# Editing a nanobody against a Fur family regulator

The target was a Fur family ferric uptake transcriptional regulator from Taibaiella.

Target sequence: MKGEEDILQQHGLKNTKLRKAVLSVLIHAEKGLSHQDLSRALDVDFDRVTLFRTLHSFEDAGILHKIIDPNGTAKYAYSAADEADKDHCHAHFICLKCEEVFCLEDSFPLKDVKVPRGFKKNTLDVQVKGICKECNN

Starting nanobody, numbered sequentially along the chain: EVQLVESGGGLVQPGGSLRLSCTASGMFYGNNIMGWYRQAPGNQRELAATIARGGVTKYADSVKGRFTISRDKNTVYLQMNSLKPEDTAVYYCHLRGSGFTRPGDHYWGQGTQVTVSS

Co-folded model of the target and the binder:
């Protein structure tokens, strides 16, 4: 798990057994994972509150993002934030017919979104909802 | 739509080295894991090495310490050192989605032959 430790350190997060385990599961997941999915995939005992805190800290650090799927379930996915991009932002397209989620990597100019004075911007997530190419026929 | 183009295979003597490369083209969304699988005649295709965006790697035990996988965005490299006759196989570049993808989104290259023979 040395690769996971490096990612945690790069984002200012203390290396703990749970943090490394959660990050490894998210990095290797073939799909977005719900809290329940994560609970099943983790092979360690943990406090449910501590798992929620871990996911929140990862989201704040920009190493994961949360998407509400079309069924209303929160899903989590690893995000390899680029240090050169100050905004740590991600954009997704959600097809309303097939429910596929597509990342709009590098095609969306989100860097200049501003927040009111005294607010601190941590992350920016954008969802575009519509009909994908496959479903638009 | 996603296409994987491999190069770098060939014939080498035992103890030699080869470097494979593979570039993914086309639109692929989100995080992904790239890697190399290999298949010797009569055998099942098996993992050699993978690398996620962010640099997390995995290796098969049979290649650990001899092979090094690396990645620059959509190009993955496999440095193969101290090659043995049992490394002879077709090596396939592989890309799969991580995170929000449809089930079964796996992409394969056409393969490149590596032959280790005296």
């Amino acid at each position: 798990m040395k690769g996971e430790e490096d990612i945690l350190q790069q984002h200012g997060l203390k290396n703990t057994k749970l943090r490394k385990a959660v990050l490894s599961v998210l990095i290797h997941a073939e799909k977005g994972l719900s809290h329940q999915d994560l609970s099943r995939a983790l092979d360690v005992d943990f406090d449910r509150v501590t798992l929620f805190r871990t996911l929140h800290s990862f989201e704040d650090a920009g190493i994961l993002h949360k998407i509400i799927d079309p069924n209303g379930t929160a899903k989590y996915a690893y995000s390899a934030a680029d240090e050169a991009d100050k905004d740590h932002c991600h954009a997704h397209f959600i097809c309303l017919k097939c429910e596929e989620v597509f990342c709009l990597e590098d095609s969306f100019p989100l860097k200049d979104v501003k927040v009111p004075r005294g607010f601190k911007k941590n992350t920016l997530d954008v969802q575009v909802k519509g009909i994908c190419k496959e479903c638009n026929n | 739509e996603v296409q994987l183009v491999e190069s770098g295979g060939g014939l080498v003597q035992p103890g030699g080295s080869l470097r494979l490369s593979c570039t993914a083209s086309g639109m692929f969304y989100g995080n992904n894991i790239m890697g190399w699988y290999r298949q010797a005649p009569g055998n099942q295709r098996e993992l050699a090495a993978t690398i996620a965006r962010g640099g997390v790697t995995k290796y098969a035990d049979s290649v650990k310490g001899r092979f090094t996988i690396s990645r620059d965005k959509n190009t993955v490299y496999l440095q193969m050192n101290s090659l043995k006759p049992e490394d002879t196989a077709v090596y396939y570049c592989h890309l799969r989605g991580s995170g929000f993808t449809r089930p079964g989104d796996h992409y394969w290259g056409q393969g490149t032959q590596v032959t280790v023979s005296s």

All structures and binding outcomes here were computational predictions, and none was measured.

## I33M

The starting nanobody served as the first template, with I33 in CDR1 resting against the target's H28. Changing it to methionine was predicted to be beneficial, and this mutant became the template. M33 kept the H28 contact. Elsewhere, the binder's F100 and T101 gained hydrogen bonds to the target's E100, while its K58 left H28. The gain may have come from a small resettling of the loops more than from methionine itself.

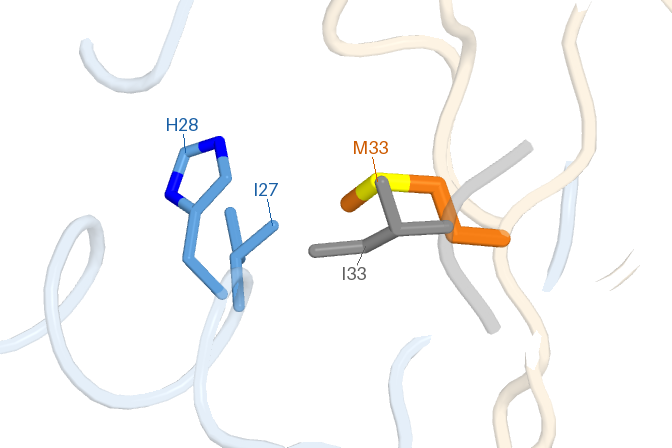
I33M beside the target's I27 and H28, with the old side chain gray, the new one orange and target residues blue. Here and below, any dashes link polar atoms that lie close in one sampled model; only those that persist from model to model count as bonds in the text.

## G55R

G55 in CDR2 only grazed the target's K2. Arginine here was computed to be unfavorable. The mutant could not be placed reliably, so the cause was uncertain, though a turn that relied on glycine's flexibility was one possibility.

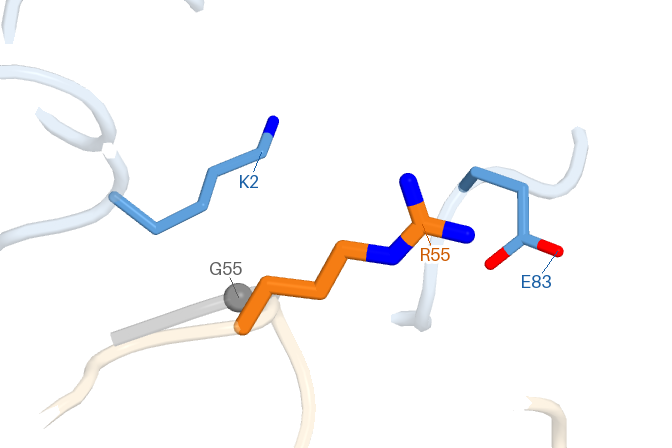
G55R with the target's K2 and E83.

## Y59N

Y59, at the end of CDR2, lay against the target's M1. The edit to asparagine was predicted to be neutral, and the template stayed. N59 only brushed M1, suggesting that the ring's contact with the chain terminus contributed little.

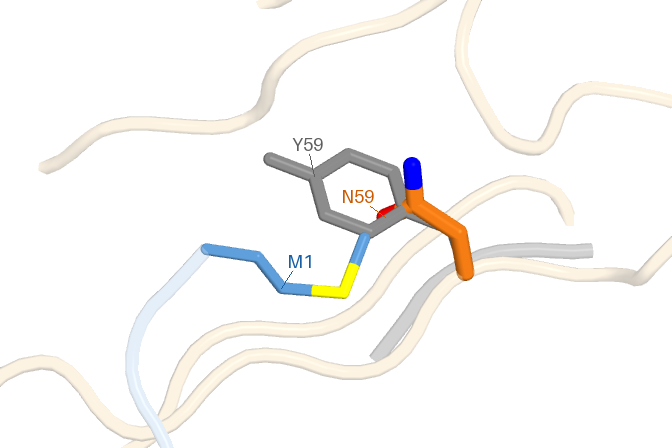
Y59N with the target's M1.

## G104E

G104 in CDR3 shared a backbone hydrogen bond with the target's E30. Glutamate was predicted to weaken binding sharply. No trustworthy pose emerged, but placing one carboxylate near another while restricting the loop's backbone could plausibly have been costly.

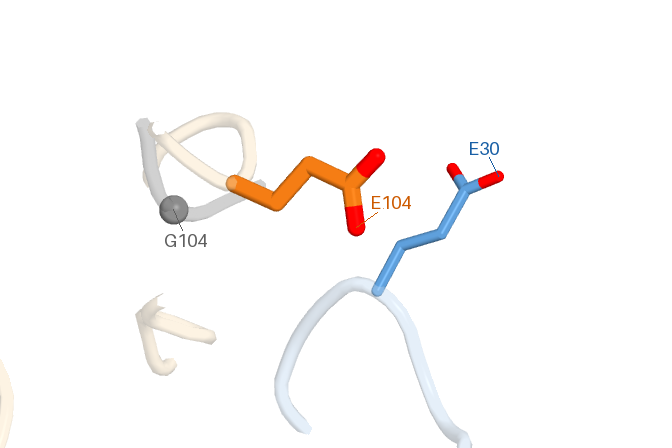
G104E with the target's E30.

## Y29I and T101Y

Y29 in CDR1 leaned on the target's F102, and T101 in CDR3 hydrogen-bonded to the target's E100. Replacing them with isoleucine and tyrosine, respectively, was computed to be highly unfavorable. The model gave no dependable arrangement. Losing an aromatic contact or crowding a small polar site could each have mattered, and the two edits could not be separated.

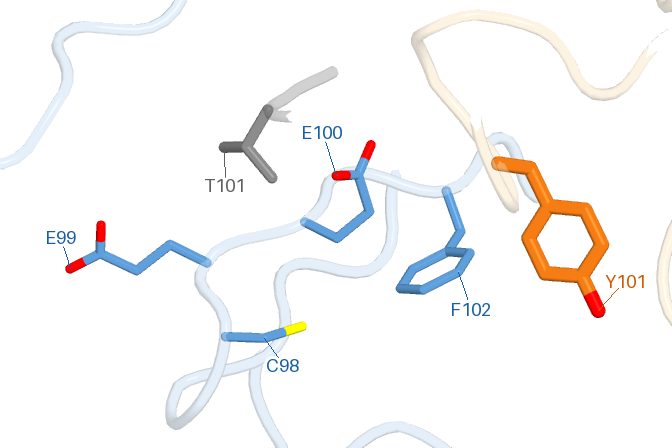
T101Y, laid onto the earlier design's pose, with the target's C98, E99, E100 and F102.

## Y59F and P103Y

This mutant removed the hydroxyl from Y59, which touched the target's M1, and put tyrosine at P103 in CDR3, which skimmed the target's E30 and K31. The pair was predicted to be deleterious. F59 still met M1, Y103 lay against E30, and the binder's F100 reached the target's H65. These contacts did not explain the loss. Since position 59 had tolerated asparagine, I suspected the removal of proline's constraint on the loop, although that edit was not tested alone.

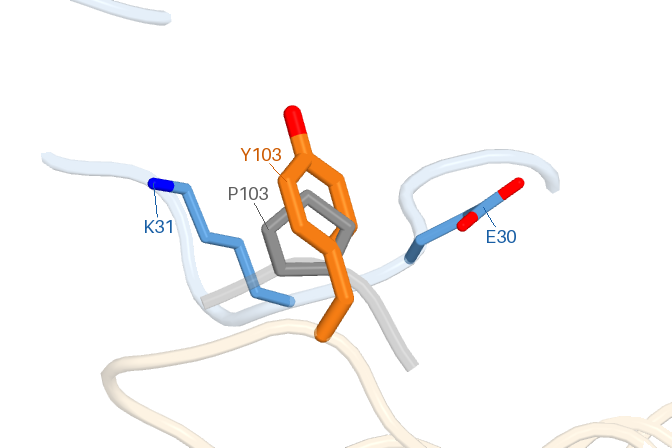
P103Y with the target's E30 and K31.

## G55L

Here G55, in marginal contact with the target's K2, became leucine. The edit was predicted to weaken binding, and the pose was unresolved. A charged and a hydrophobic replacement had now fared alike, pointing to glycine's small size or backbone freedom as the useful property.

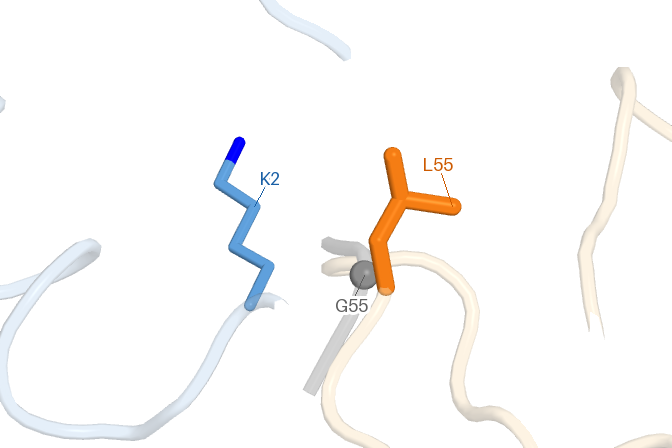
G55L with the target's K2.

## N32Y and G97Q

Neither N32 in CDR1 nor G97 in CDR3 had a persistent target contact. Changing them to tyrosine and glutamine was computed to be favorable, and both edits entered the template. Y32 lay against the target's E105 and hydrogen-bonded to it, while Q97 lightly touched the target's E30. The binder's N31 gained hydrogen bonds to the backbone of target residues L26 and I27, and the binder's E1 formed a salt bridge with the target's K133. Tyrosine's hydroxyl suited a carboxylate partner, but neither edit could be credited individually.

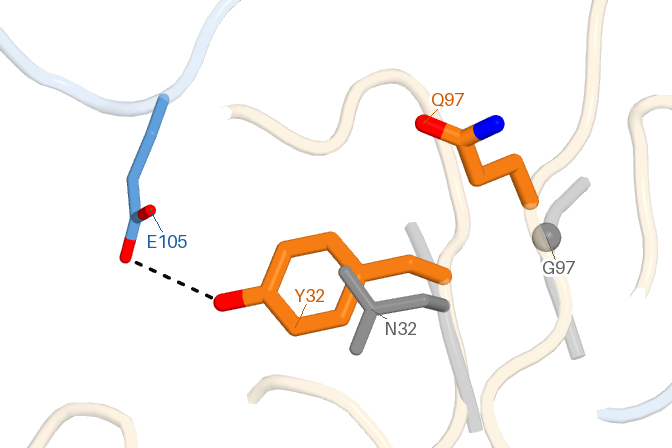
N32Y and G97Q, with the target's E105.

## G54Y

G54 in CDR2 hydrogen-bonded through its backbone to the target's K2. Tyrosine at this position was predicted to be strongly deleterious. The ring found the target's Y78, S79 and A80, but the binder's N31 lost its bonds to the backbone of target residues L26, I27 and A29, bonding to Y78 instead. The added bulk apparently bought local packing at the expense of CDR1's anchorage.

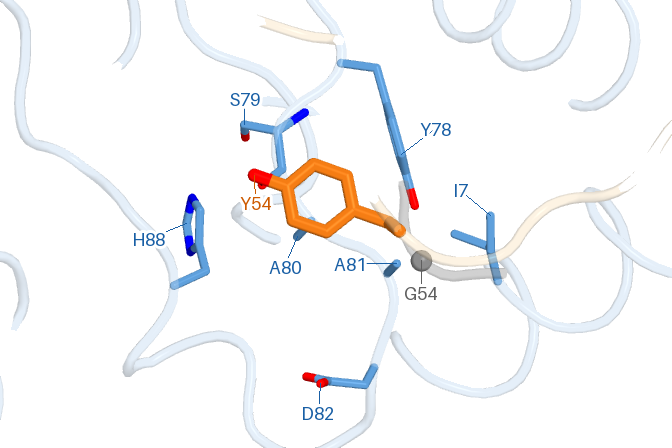
G54Y with the target's I7, Y78, S79, A80, A81, D82 and H88.

## M33I

The binder's M33, now touching both I27 and H28 of the target, was returned to isoleucine. The reversal was predicted to be neutral, so methionine stayed. I33 contacted only H28. Either hydrophobic residue seemed adequate here, and methionine's earlier advantage may have depended on the surrounding sequence.

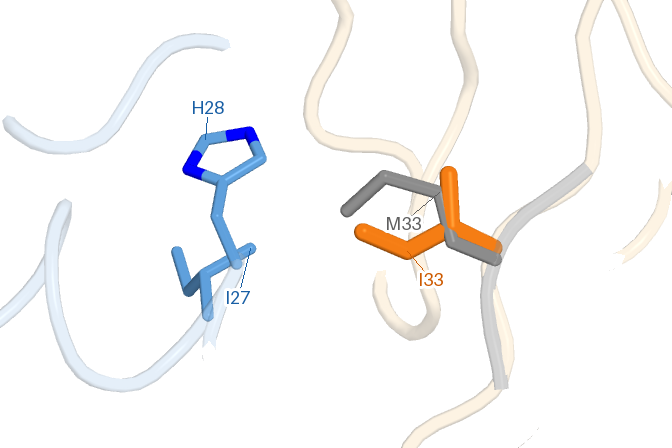
M33I with the target's I27 and H28.

## F100I

F100 in CDR3 sat against the target's H65, I67, A77 and V101, with its backbone bonded to the target's G32 and E100. Isoleucine was predicted to strengthen binding, and the edit was carried forward. I100 nestled against the target's I67, K75 and V101, kept both backbone partners and added a main-chain hydrogen bond to V101. The binder's R53 also gained a bond to the target's S79 backbone, and framework R71 formed a salt bridge with the target's D82. The smaller, branched side chain probably let the loop sit closer to the target's strand while preserving hydrophobic contact.

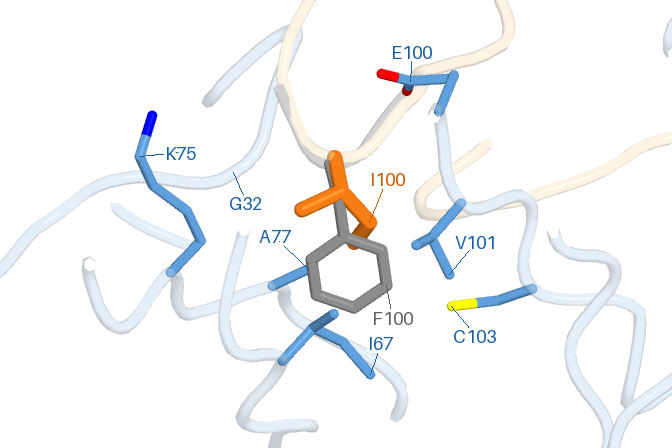
F100I with the target's G32, I67, K75, A77, E100, V101 and C103.

## R53L

R53 in CDR2 lay along the target's Y78 and S79, hydrogen-bonded to both and formed a salt bridge with the target's E105. Leucine was computed to be markedly unfavorable. L53 kept the backbone bond to Y78 and touched the target's A80, but the S79 bond and salt bridge disappeared, as did the bond from the binder's N31 to the target's A29. The site appeared to need arginine's reach and charged, hydrogen-bonding tip.

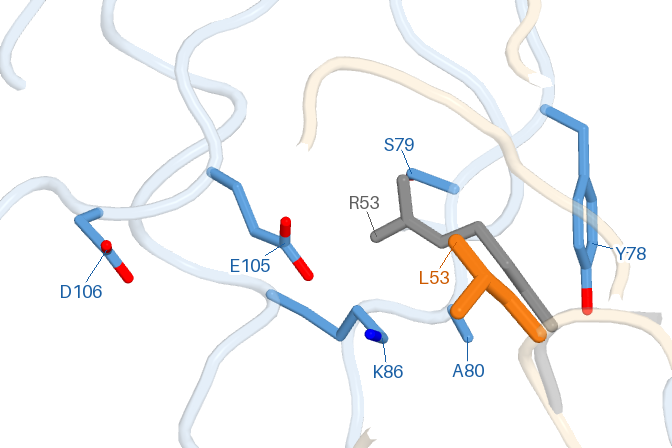
R53L with the target's Y78, S79, A80, K86, E105 and D106.

## Y59N on the updated template

The binder's Y59, still against the target's M1, was again changed to asparagine. The prediction was neutral, and the edit was not kept. N59 maintained contact with M1, reinforcing the impression that this position did not require a ring.

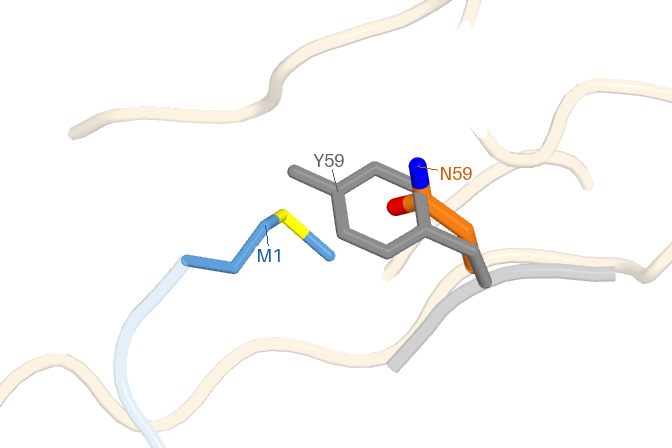
Y59N with the target's M1.

## G30I

G30 in CDR1 made a main-chain hydrogen bond with the target's C103. Isoleucine was predicted to be deleterious. I30 contacted the target's H65, S79, V101 and C103, but the pose shifted and the binder's F28 took over the backbone bond. The binder's N31 lost contacts with the target's I27 and Y78, and R53 lost its salt bridge to the target's E105. Making room for a side chain seemed to displace more useful interactions.

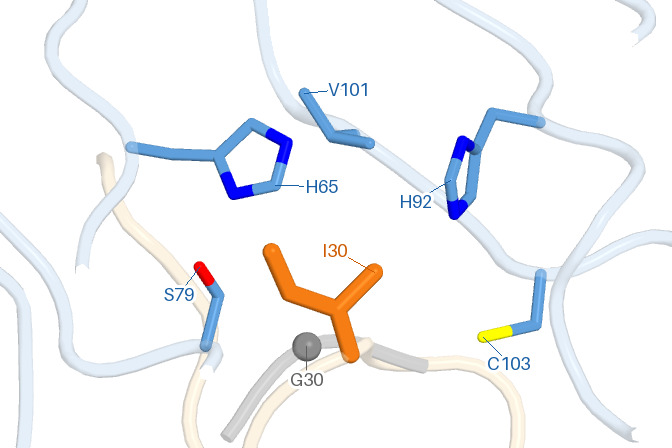
G30I with the target's H65, S79, H92, V101 and C103.

## R96K

R96 in CDR3 rested on the target's E30 and hydrogen-bonded to the backbone of the target's A29. Lysine was predicted to weaken binding substantially. K96 bonded to the target's H28 and A29 backbone but no longer lay against E30. Despite new CDR3 contacts elsewhere, the binder's N31 and R53 both lost hydrogen bonds. Positive charge alone seemed insufficient, and arginine's longer reach and flat guanidinium group may have held the loops in register.

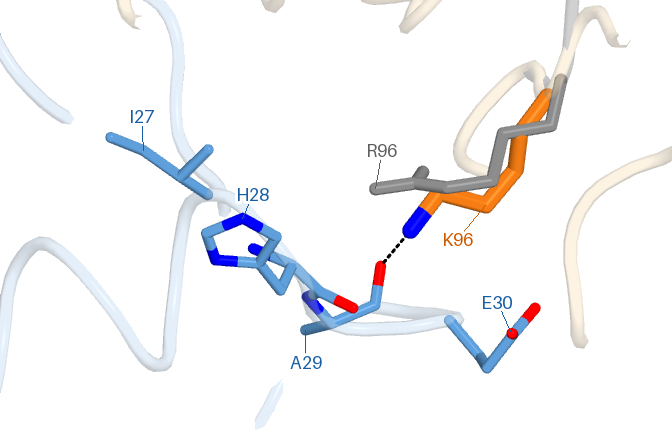
R96K with the target's I27, H28, A29 and E30.

## G55R and R96K

This mutant put arginine at G55, which now grazed the target's K2 and D82, and lysine at R96, which engaged the target's A29 and E30. The combination was computed to be very unfavorable. R55 bonded to the D82 backbone and K96 to the target's H28 backbone, while the binder's N31 lost its bonds to target residues L26, I27 and A29. R96K alone had been similarly costly, and the new R55 contact offered no evident rescue.

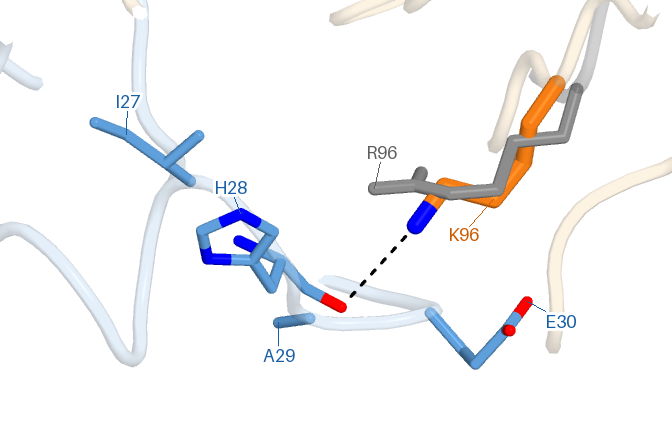
R96K in the double mutant, with the target's I27, H28, A29 and E30.

## G99N

G99 in CDR3 paired its backbone with that of the target's G32. Asparagine was predicted to be deleterious. N99 preserved that bond and reached the target's F102, but the binder's N31 lost its bond to the target's A29, and R53 loosened from the target's Y78 and S79. A side chain at this close approach probably nudged the neighboring loops away.

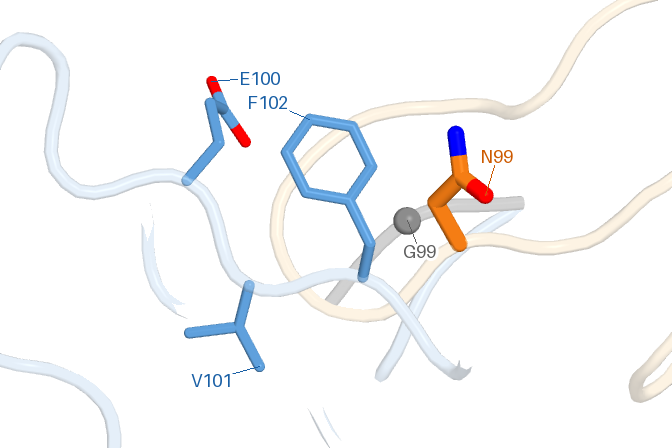
G99N with the target's E100, V101 and F102.

## S98H

S98 in CDR3 sat against the target's E30. Histidine was computed to be unfavorable. H98 bonded to the target's A29 backbone, while the binder's N31 traded its bonds to target residues L26, I27 and A29 for one to Y78. The larger side chain may have competed with N31 for the same stretch of backbone.

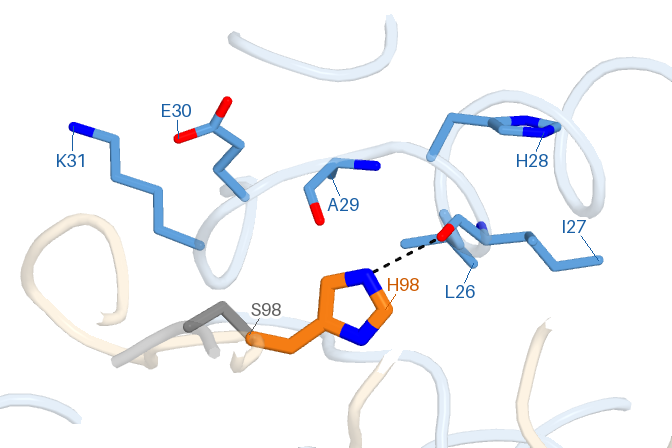
S98H with the target's L26, I27, H28, A29, E30 and K31.

## The final design

The best design was the F100I mutant, which also carried N32Y, I33M and G97Q. It was predicted to bind far more strongly than the starting nanobody, with moderate confidence in the modelled interface. Neither Y32 nor Q97 kept a steady target contact in that model, so their contribution may have been indirect.

Final sequence: EVQLVESGGGLVQPGGSLRLSCTASGMFYGNYMMGWYRQAPGNQRELAATIARGGVTKYADSVKGRFTISRDKNTVYLQMNSLKPEDTAVYYCHLRQSGITRPGDHYWGQGTQVTVSS

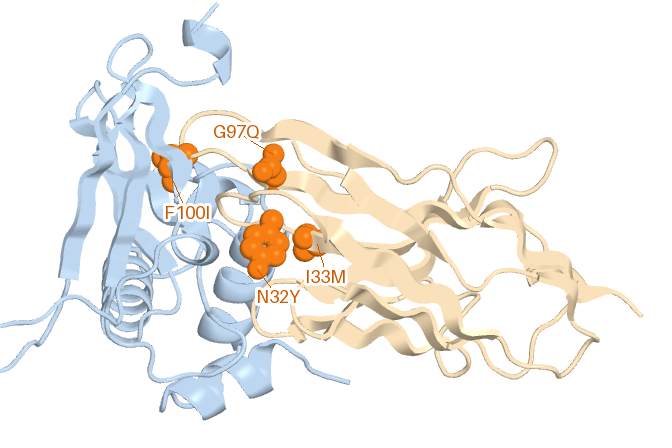
The final complex, with the target pale blue, the binder pale orange and side chains that differ from the start shown as orange spheres.

## What this target wanted from a binder

The predictions favored a close fit to the target's exposed backbone. The binder's N31 supplied a compact amide for the target's L26, I27 and A29, while main-chain bonds from binder positions 99 to 101 fastened CDR3 to the target's G32, E100 and V101. Isoleucine was preferred to phenylalanine at binder position 100, against the target's I67, K75 and V101, and either methionine or isoleucine served at position 33 beside the target's H28.

Arginine was favored at binder position 53, reaching the target's S79 and E105, and at position 96, against the target's A29 and E30, where even lysine fell short. The models also supported keeping the binder's Y29 and T101 and retaining Y32 with Q97, though each pair was tested only together. Position 59 was comparatively permissive.

The main thing to avoid was added bulk where the loops approached the target closely. The predictions favored glycine at binder positions 30, 54, 55, 99 and 104, and serine at 98. Larger residues often made new contacts, but these repeatedly came at the cost of the hydrogen bonds made by the binder's N31 and R53.